Substitutions in a nanobody against a Streptomyces protein

The target is a LexA repressor DNA-binding domain-containing protein from Streptomyces.

Target sequence: MEVLAEPGGRAVDVVKEAVVAAAVTGSPVPRQSGQLARAVLAPEYQRVISVLETEAAAGRDKVRARELAAALGLEAVPAKIEGVRSRAKRLAERGWIARHQSGEFSILTV

Starting nanobody, numbered sequentially: QVQLVESGGALVQPGGSLRLSCAASGFTFSTGIFRWYRQAPGKEREWVAGILSDGTRTSYEDSVEGRFTISRDDARNTVYLQMNSLKPEDTAVYYCAALVRIGSTIVYNYWGQGTQVTVSS

This is the structural model for those sequences.
Amino acid sequence: MEVLAEPGGRAVDVVKEAVVAAAVTGSPVPRQSGQLARAVLAPEYQRVISVLETEAAAGRDKVRARELAAALGLEAVPAKIEGVRSRAKRLAERGWIARHQSGEFSILTV
Amino acid sequence: QVQLVESGGALVQPGGSLRLSCAASGFTFSTGIFRWYRQAPGKEREWVAGILSDGTRTSYEDSVEGRFTISRDDARNTVYLQMNSLKPEDTAVYYCAALVRIGSTIVYNYWGQGTQVTVSS
């Protein structure tokens, strides 16, 4: 058991050693074919998706990289913003989130 | 057959309270992210409140914070908007909206038909 005192909502799901094993495989962001759980992603990528979900719940369906960086608690300096943009672009390229022509990001919706 | 059905809209006096319900069916409710929107006559639809799928994180538009509460009851597949201290400017059609994950990647945005709230003396 592992999971009885961990995370997510209280005592609920599963930040398990399976997450660590999946993250080891060479590509930090595997392609999403529709079946992979978020937990296979390294934590910094999971946080990007979580921010986008929080923003969507708050009525902000599209988010710029600067806004993502601010929501992640990062300094508003070019290096931090570009790091976030690079992570978000990688998630989008591999099918985890959407990138719009404006350069903004969102959860993937139809 | 995803459906969102709002109910509870009524005519109330300023200062009154009202609870809106949004009954959801046709998807796994616990994975949904739910939002309430409203549209006053002649205005664009605007966001009011939202609640994440974990049920613990909520957010509110500034003019309703402290007066309105969004909540969810996963056992009844229903989202609520408790509206207290109602003002005439709260008059609008209120819509329930759901971001629903089908599969692990694609999220669909569904809307209900709306329920009318009128606050007038």

All structures and binding outcomes here are computed predictions, not laboratory measurements.

1. Q: The binder's L52 in CDR2 rests against target T54 and A57, while its R101 in CDR3 forms a salt bridge with target E53 close to target R38. What do L52T and R101Y do? A: Predicted affinity rises sharply, and this variant becomes the incumbent, the design to beat. T52 only grazes T54 and A57, while Y101 hydrogen-bonds to both R38 and E53. A neutral tyrosine plausibly relieves repulsion from R38 while still engaging E53, though neither substitution is tested alone.

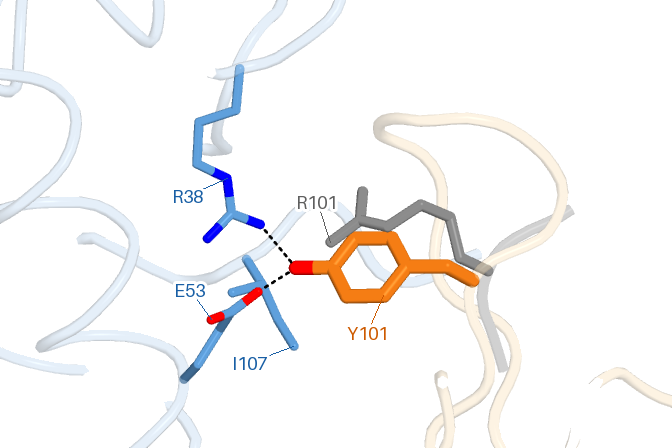
R101Y is shown with target R38, E53 and I107, with the old side chain gray, the new one orange and target residues blue. Only one of the repeated predictions is pictured each time, with dashes for its possible hydrogen bonds; the description keeps to bonds found in a majority of the models.

2. Q: What happens with G50K and S104L, given that binder G50 brushes target A57 and binder S104 hydrogen-bonds to target Q32 and the L36 backbone? A: The modelled interface deteriorates badly, and the binder can no longer be placed reliably. Lysine may not fit where glycine sat, and leucine cannot make serine's side-chain hydrogen bonds, so either could contribute.

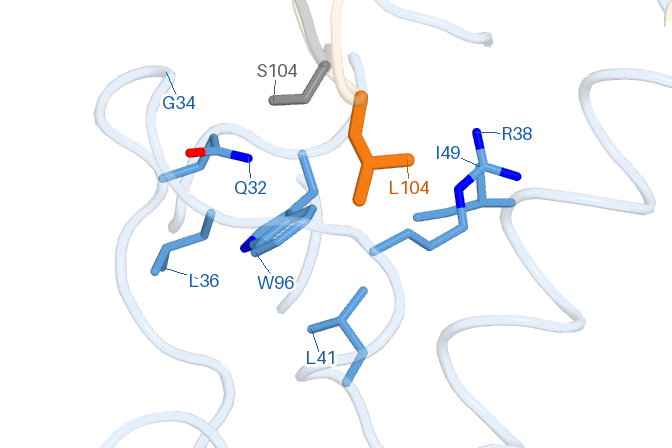
S104L is overlaid on the incumbent's pose near target Q32, G34 and L36.

3. Q: In CDR1, T31 has no stable partner, whereas I33 lies against target E53 and A57. How do T31D and I33N fare? A: The pair is computed to be highly unfavorable, leaving the binding geometry uncertain. Asparagine may be a poor replacement for isoleucine's nonpolar surface, and the added negative charge may not suit a loop near E53.

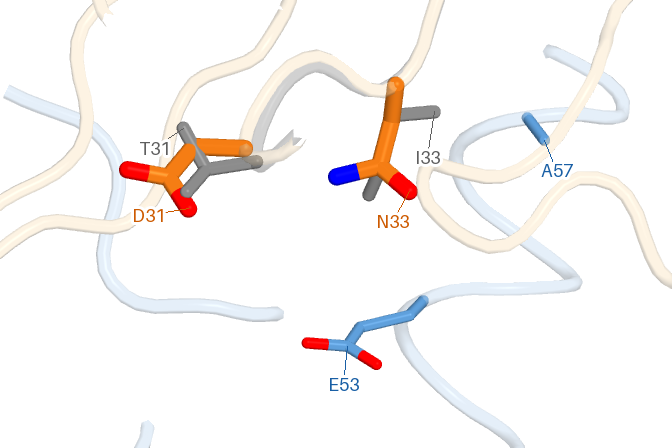
T31D and I33N appear on the incumbent's pose with target E53 and A57.

4. Q: Binder N109 in CDR3 makes only glancing contact with target T109. Does N109H matter? A: Predicted affinity falls. H109 finds no steady partner, and elsewhere binder R35 stops packing against target A57 while binder S104 gains a hydrogen bond to the target G34 backbone. The cost may therefore be indirect, but these mixed changes do not clearly explain it.

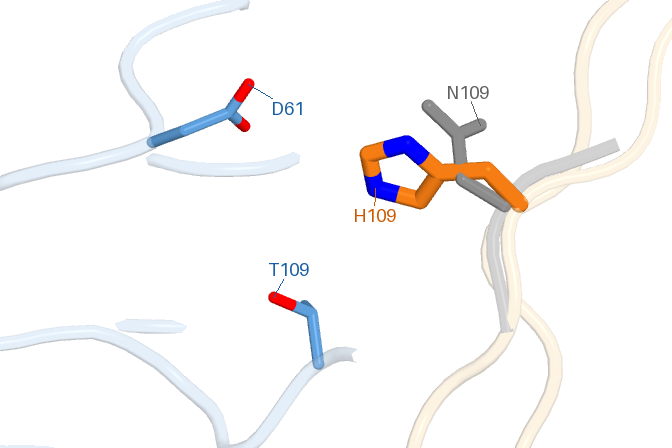
N109H is shown beside target D61 and T109.

5. Q: What follows from I33K and I51F, where binder I33 leans on target E53 and A57 and binder I51 just reaches A57? A: A steep fall in predicted affinity follows, with no dependable model of the complex. Although lysine could in principle pair with E53, its charge may be poorly accommodated beside A57. The bulkier phenylalanine could also disturb CDR2.

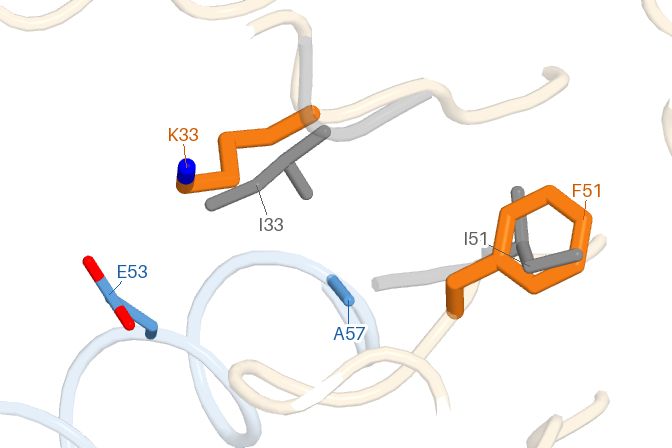
I33K and I51F are superposed on the incumbent's pose by target E53 and A57.

6. Q: In CDR2, T52 skims target T54 and A57, and R57 packs against target T54. What is the effect of T52K with R57T? A: Together they are computed to be strongly unfavorable, and the binder's position becomes unclear. A long, charged lysine might crowd the target helix, or shortening R57 might remove useful packing; this trial cannot separate the two.

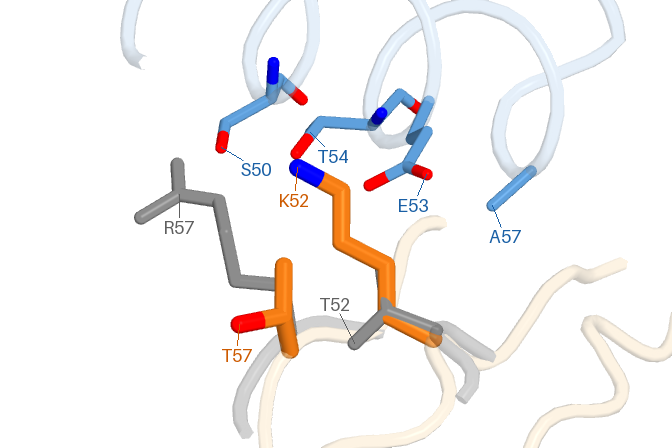
T52K and R57T are laid onto the incumbent's pose near target E53, T54 and A57.

7. Q: Binder Y101 hydrogen-bonds to target R38 and E53, and binder Y108 rests on target V110. How does the design respond to Y101F and Y108R? A: The modelled interface deteriorates greatly. F101 holds no steady contact, R108 still meets V110, and binder S104 trades its bond to target Q32 for one to the G34 backbone. Loss of the Y101 hydroxyl is a likely cause, though the new arginine may share responsibility.

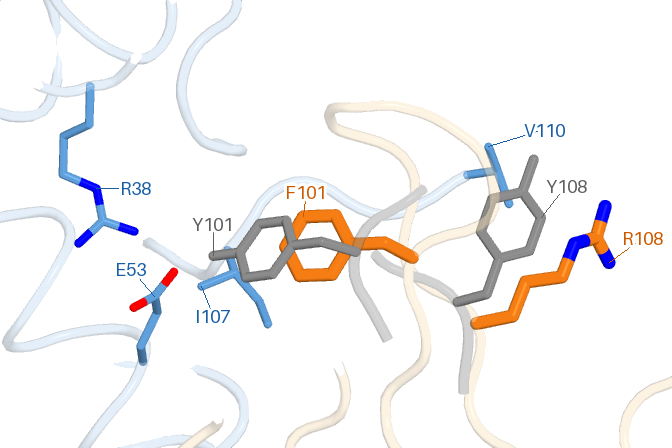
Y101F and Y108R are drawn with target R38, E53, I107 and V110.

8. Q: R35 in CDR1 forms a salt bridge with target D61, hydrogen-bonds to the A56 backbone and lies against A57. What does R35V do on its own? A: Predicted affinity falls steeply, and no trustworthy arrangement of the complex emerges. Valine has neither the reach, the charge nor the side-chain donors of arginine, which suggests that these interactions anchor the binder.

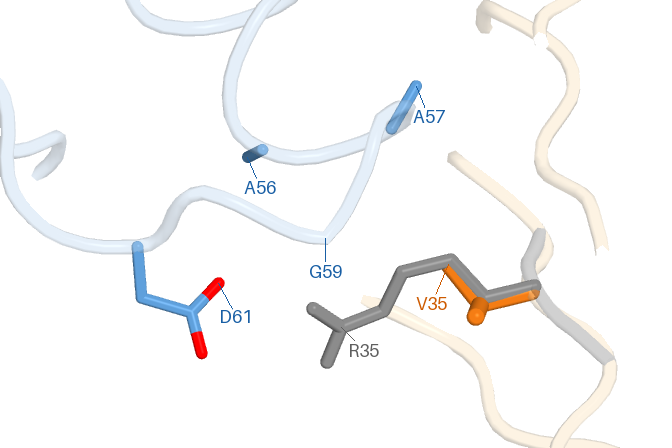
R35V is placed on the incumbent's pose beside target A56, A57 and D61.

9. Q: What if binder R35, the partner of target A56, A57 and D61, undergoes R35Y, while I106P replaces a CDR3 residue touching target V110? A: This combination is computed to be very unfavorable, and its contacts cannot be assigned with confidence. Tyrosine, like valine, cannot form the salt bridge. Proline may also distort the backbone next to binder V107, which pairs with the target's main chain.

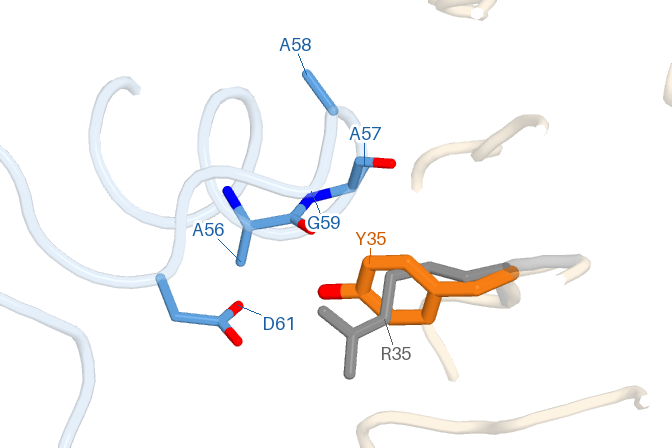
R35Y is overlaid on the incumbent's pose with target A56, A57 and D61.

10. Q: Binder I106 touches target V110, and binder V107 packs against target I107 while making backbone hydrogen bonds with L108 and V110. What comes of exchanging them through I106V and V107I? A: The modelled interface deteriorates. Those contacts persist and the new isoleucine also reaches target T109, but binder Y101 loses its packing on E53 and binder S104 its bond to Q32. Moving one methyl group may shift how CDR3 sits.

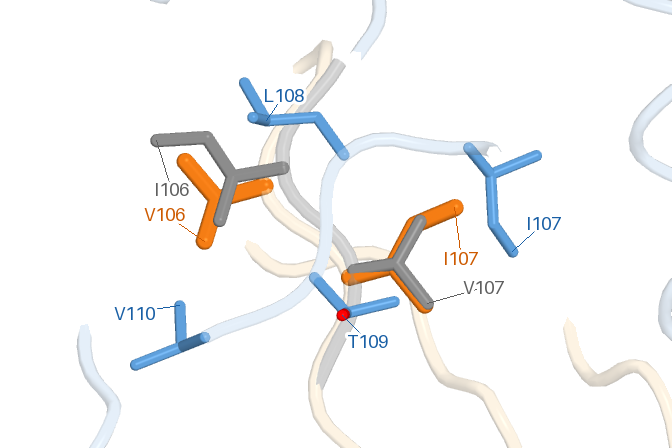
I106V and V107I are shown by target I107, L108, T109 and V110, with the incumbent laid onto the variant's pose.

11. Q: Binder S59 sits against target A58, and binder T105 hydrogen-bonds to target Q32 while contacting Q32, W96 and L108. How do S59D and T105I compare? A: Predicted affinity falls. D59 keeps the A58 contact and I105 still meets Q32 and L108, but the W96 contact goes, as do the bonds to Q32 from positions 104 and 105. Threonine's small size and hydroxyl may suit this spot better, although aspartate's charge could also cost something.

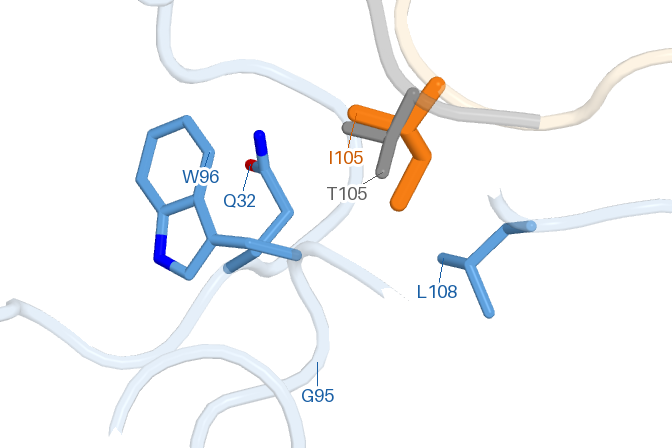
T105I is drawn among target Q32, G95, W96 and L108.

12. Q: Binder I51 lightly touches target A57, and binder I106 lies on target V110. What do the aromatic substitutions I51W and I106Y bring? A: They bring a large fall in predicted affinity and no reliable docking. Position 51 usually faces into a nanobody's fold, so tryptophan may deform CDR2, while tyrosine may be too large beside V110.

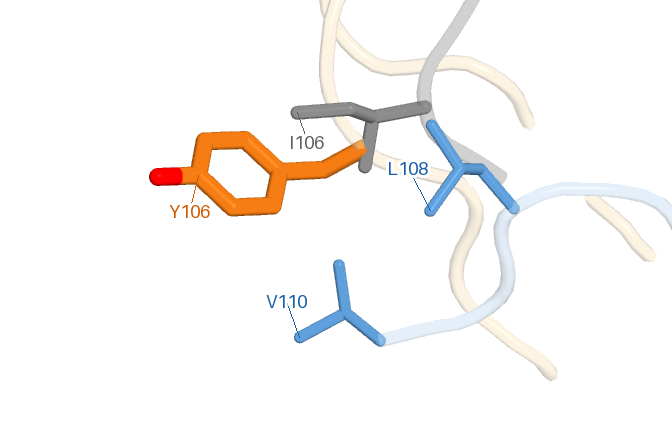
I106Y is superposed on the incumbent's pose near target L108 and V110.

13. Q: What does R57T do alone, at the binder position that packs against target T54? A: Predicted affinity is essentially unchanged, and the incumbent stays. T57 scarcely reaches T54, and binder S104 loses its bond to target Q32, so neither interaction seems essential. By inference, T52K is the main problem in trial 6.

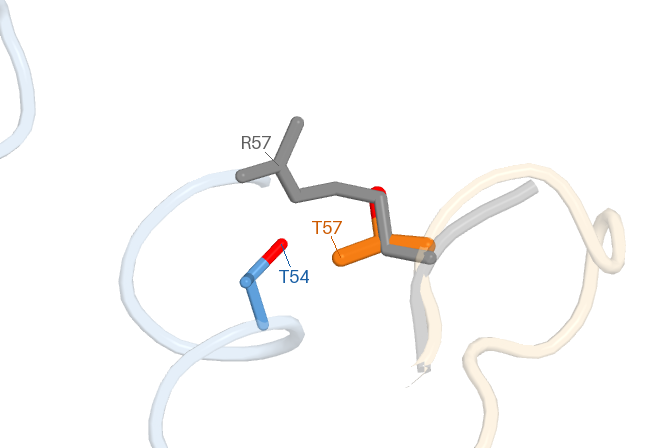
R57T is shown next to target T54.

14. Q: Binder S59 contacts target A58, while binder V107 meets target I107 and pairs with the backbone of L108 and V110. Where do S59I and V107Q lead? A: The modelled interface deteriorates severely. I59 touches both T54 and A58, and Q107 keeps the backbone bonds but loses the packing on target I107. Binder Y101 also gives up its bond to R38 and its packing on E53, and S104 its bond to Q32. Polar glutamine may unseat CDR3 from a nonpolar patch, though S59I is not ruled out.

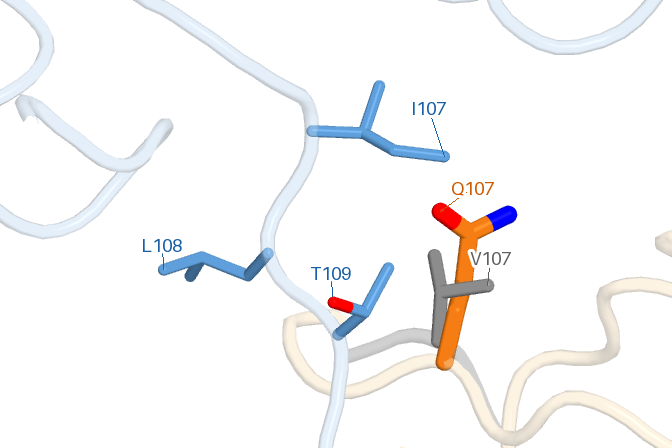
V107Q appears with target I107, L108 and T109.

15. Q: Binder S104 and T105 both hydrogen-bond to target Q32; the first also bonds to the L36 backbone, and the second lies against W96 and L108. What results from S104N and T105E? A: The change is computed to be markedly unfavorable. N104 now rests on target L36 and A37, while E105 touches Q32 and G34 and bonds to the G34 backbone. These contacts apparently fail to replace the original ones, perhaps because glutamate is ill suited to the nonpolar W96 and L108.

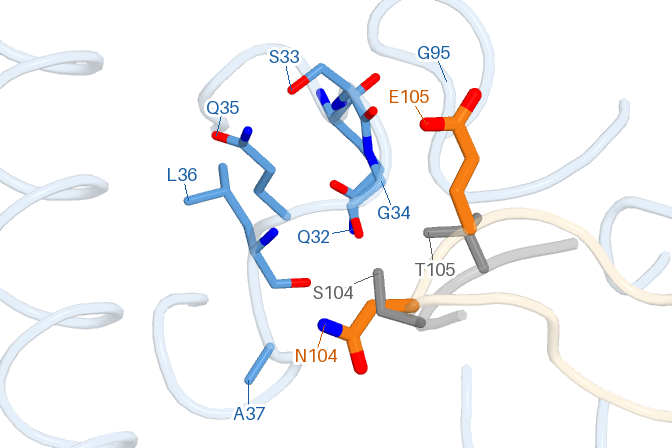
S104N and T105E are drawn with target Q32, G34, L36 and A37.

16. Q: Binder I106 packs against target V110. Does moving its branch point with I106L make a difference? A: Predicted affinity rises, and this variant becomes the incumbent. L106 contacts target L108 as well as V110, although binder S104 loses its bond to Q32. Leucine's shape probably covers this hydrophobic pair better without adding bulk.

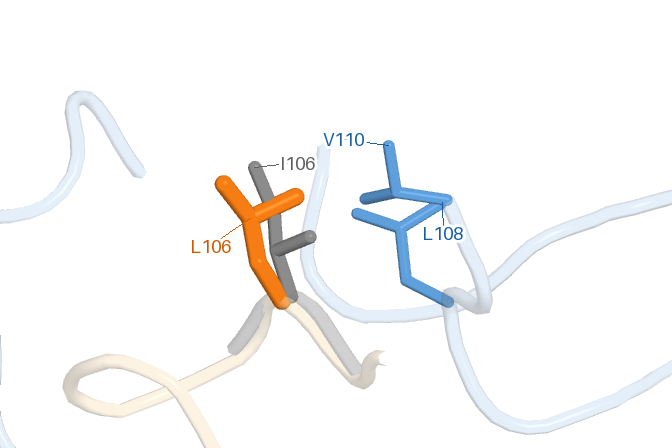
I106L is shown against target L108 and V110.

17. Q: G32 in CDR1 has no lasting target contact, and S104 in CDR3 now bonds only to the target L36 backbone. What happens with G32S and S104P? A: The modelled interface improves, and both substitutions are kept. S32 also lacks a steady partner, P104 rests on target G34, and binder T52 settles against target T54. Proline may stiffen CDR3 in a suitable shape, but an indirect contribution from serine is possible too.

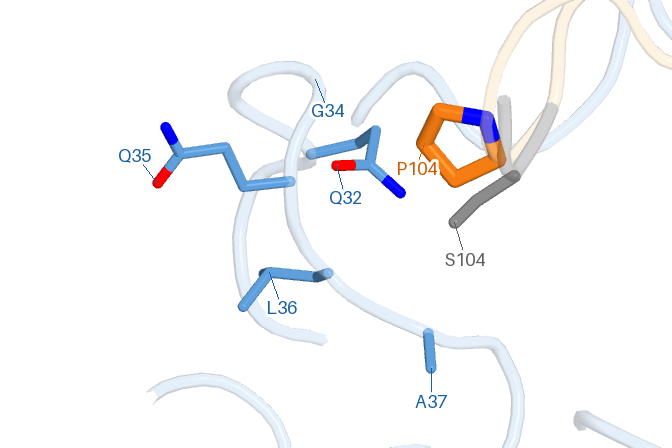
S104P is drawn near target Q32, G34, Q35 and L36.

The best design of the series carries G32S, L52T, R101Y, S104P and I106L, and its predicted affinity is far above that of the starting nanobody.

Its sequence: QVQLVESGGALVQPGGSLRLSCAASGFTFSTSIFRWYRQAPGKEREWVAGITSDGTRTSYEDSVEGRFTISRDDARNTVYLQMNSLKPEDTAVYYCAALVYIGPTLVYNYWGQGTQVTVSS

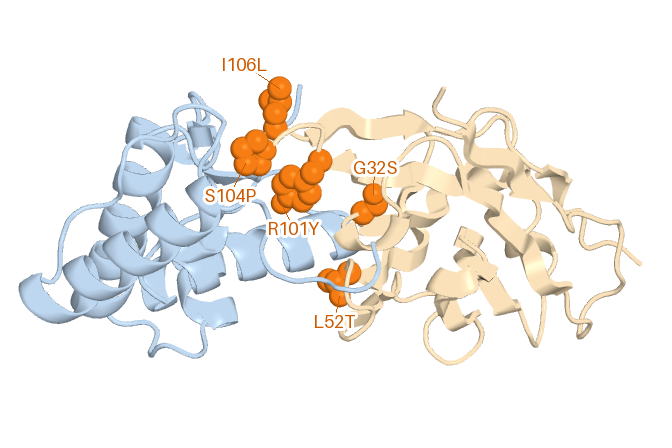
The whole final complex is shown with the target pale blue, the binder pale orange and side chains that differ from the start as orange spheres.

Around the target's E53 to D61 stretch, the predictions favor a binder with arginine at 35 to engage D61 and the A56 backbone, and tyrosine at 101 to bridge R38 and E53. Nonpolar I33 and the unvaried framework residue W47 cover target A57, with small residues at binder positions 52 and 59 alongside. Binder position 57 accepts arginine or threonine.

Against the target's loops, they favor a CDR3 with proline at 104, threonine at 105, leucine at 106, valine at 107 and tyrosine at 108, combining hydrophobic packing with backbone bonds to target L108 and V110. They argue against replacing binder R35 with valine or N109 with histidine. Less certainly, because the evidence comes from paired substitutions, they disfavor losing the Y101 hydroxyl, adding bulk or charge at 50 to 52, polar side chains at 33 or 107, and glutamate at 105.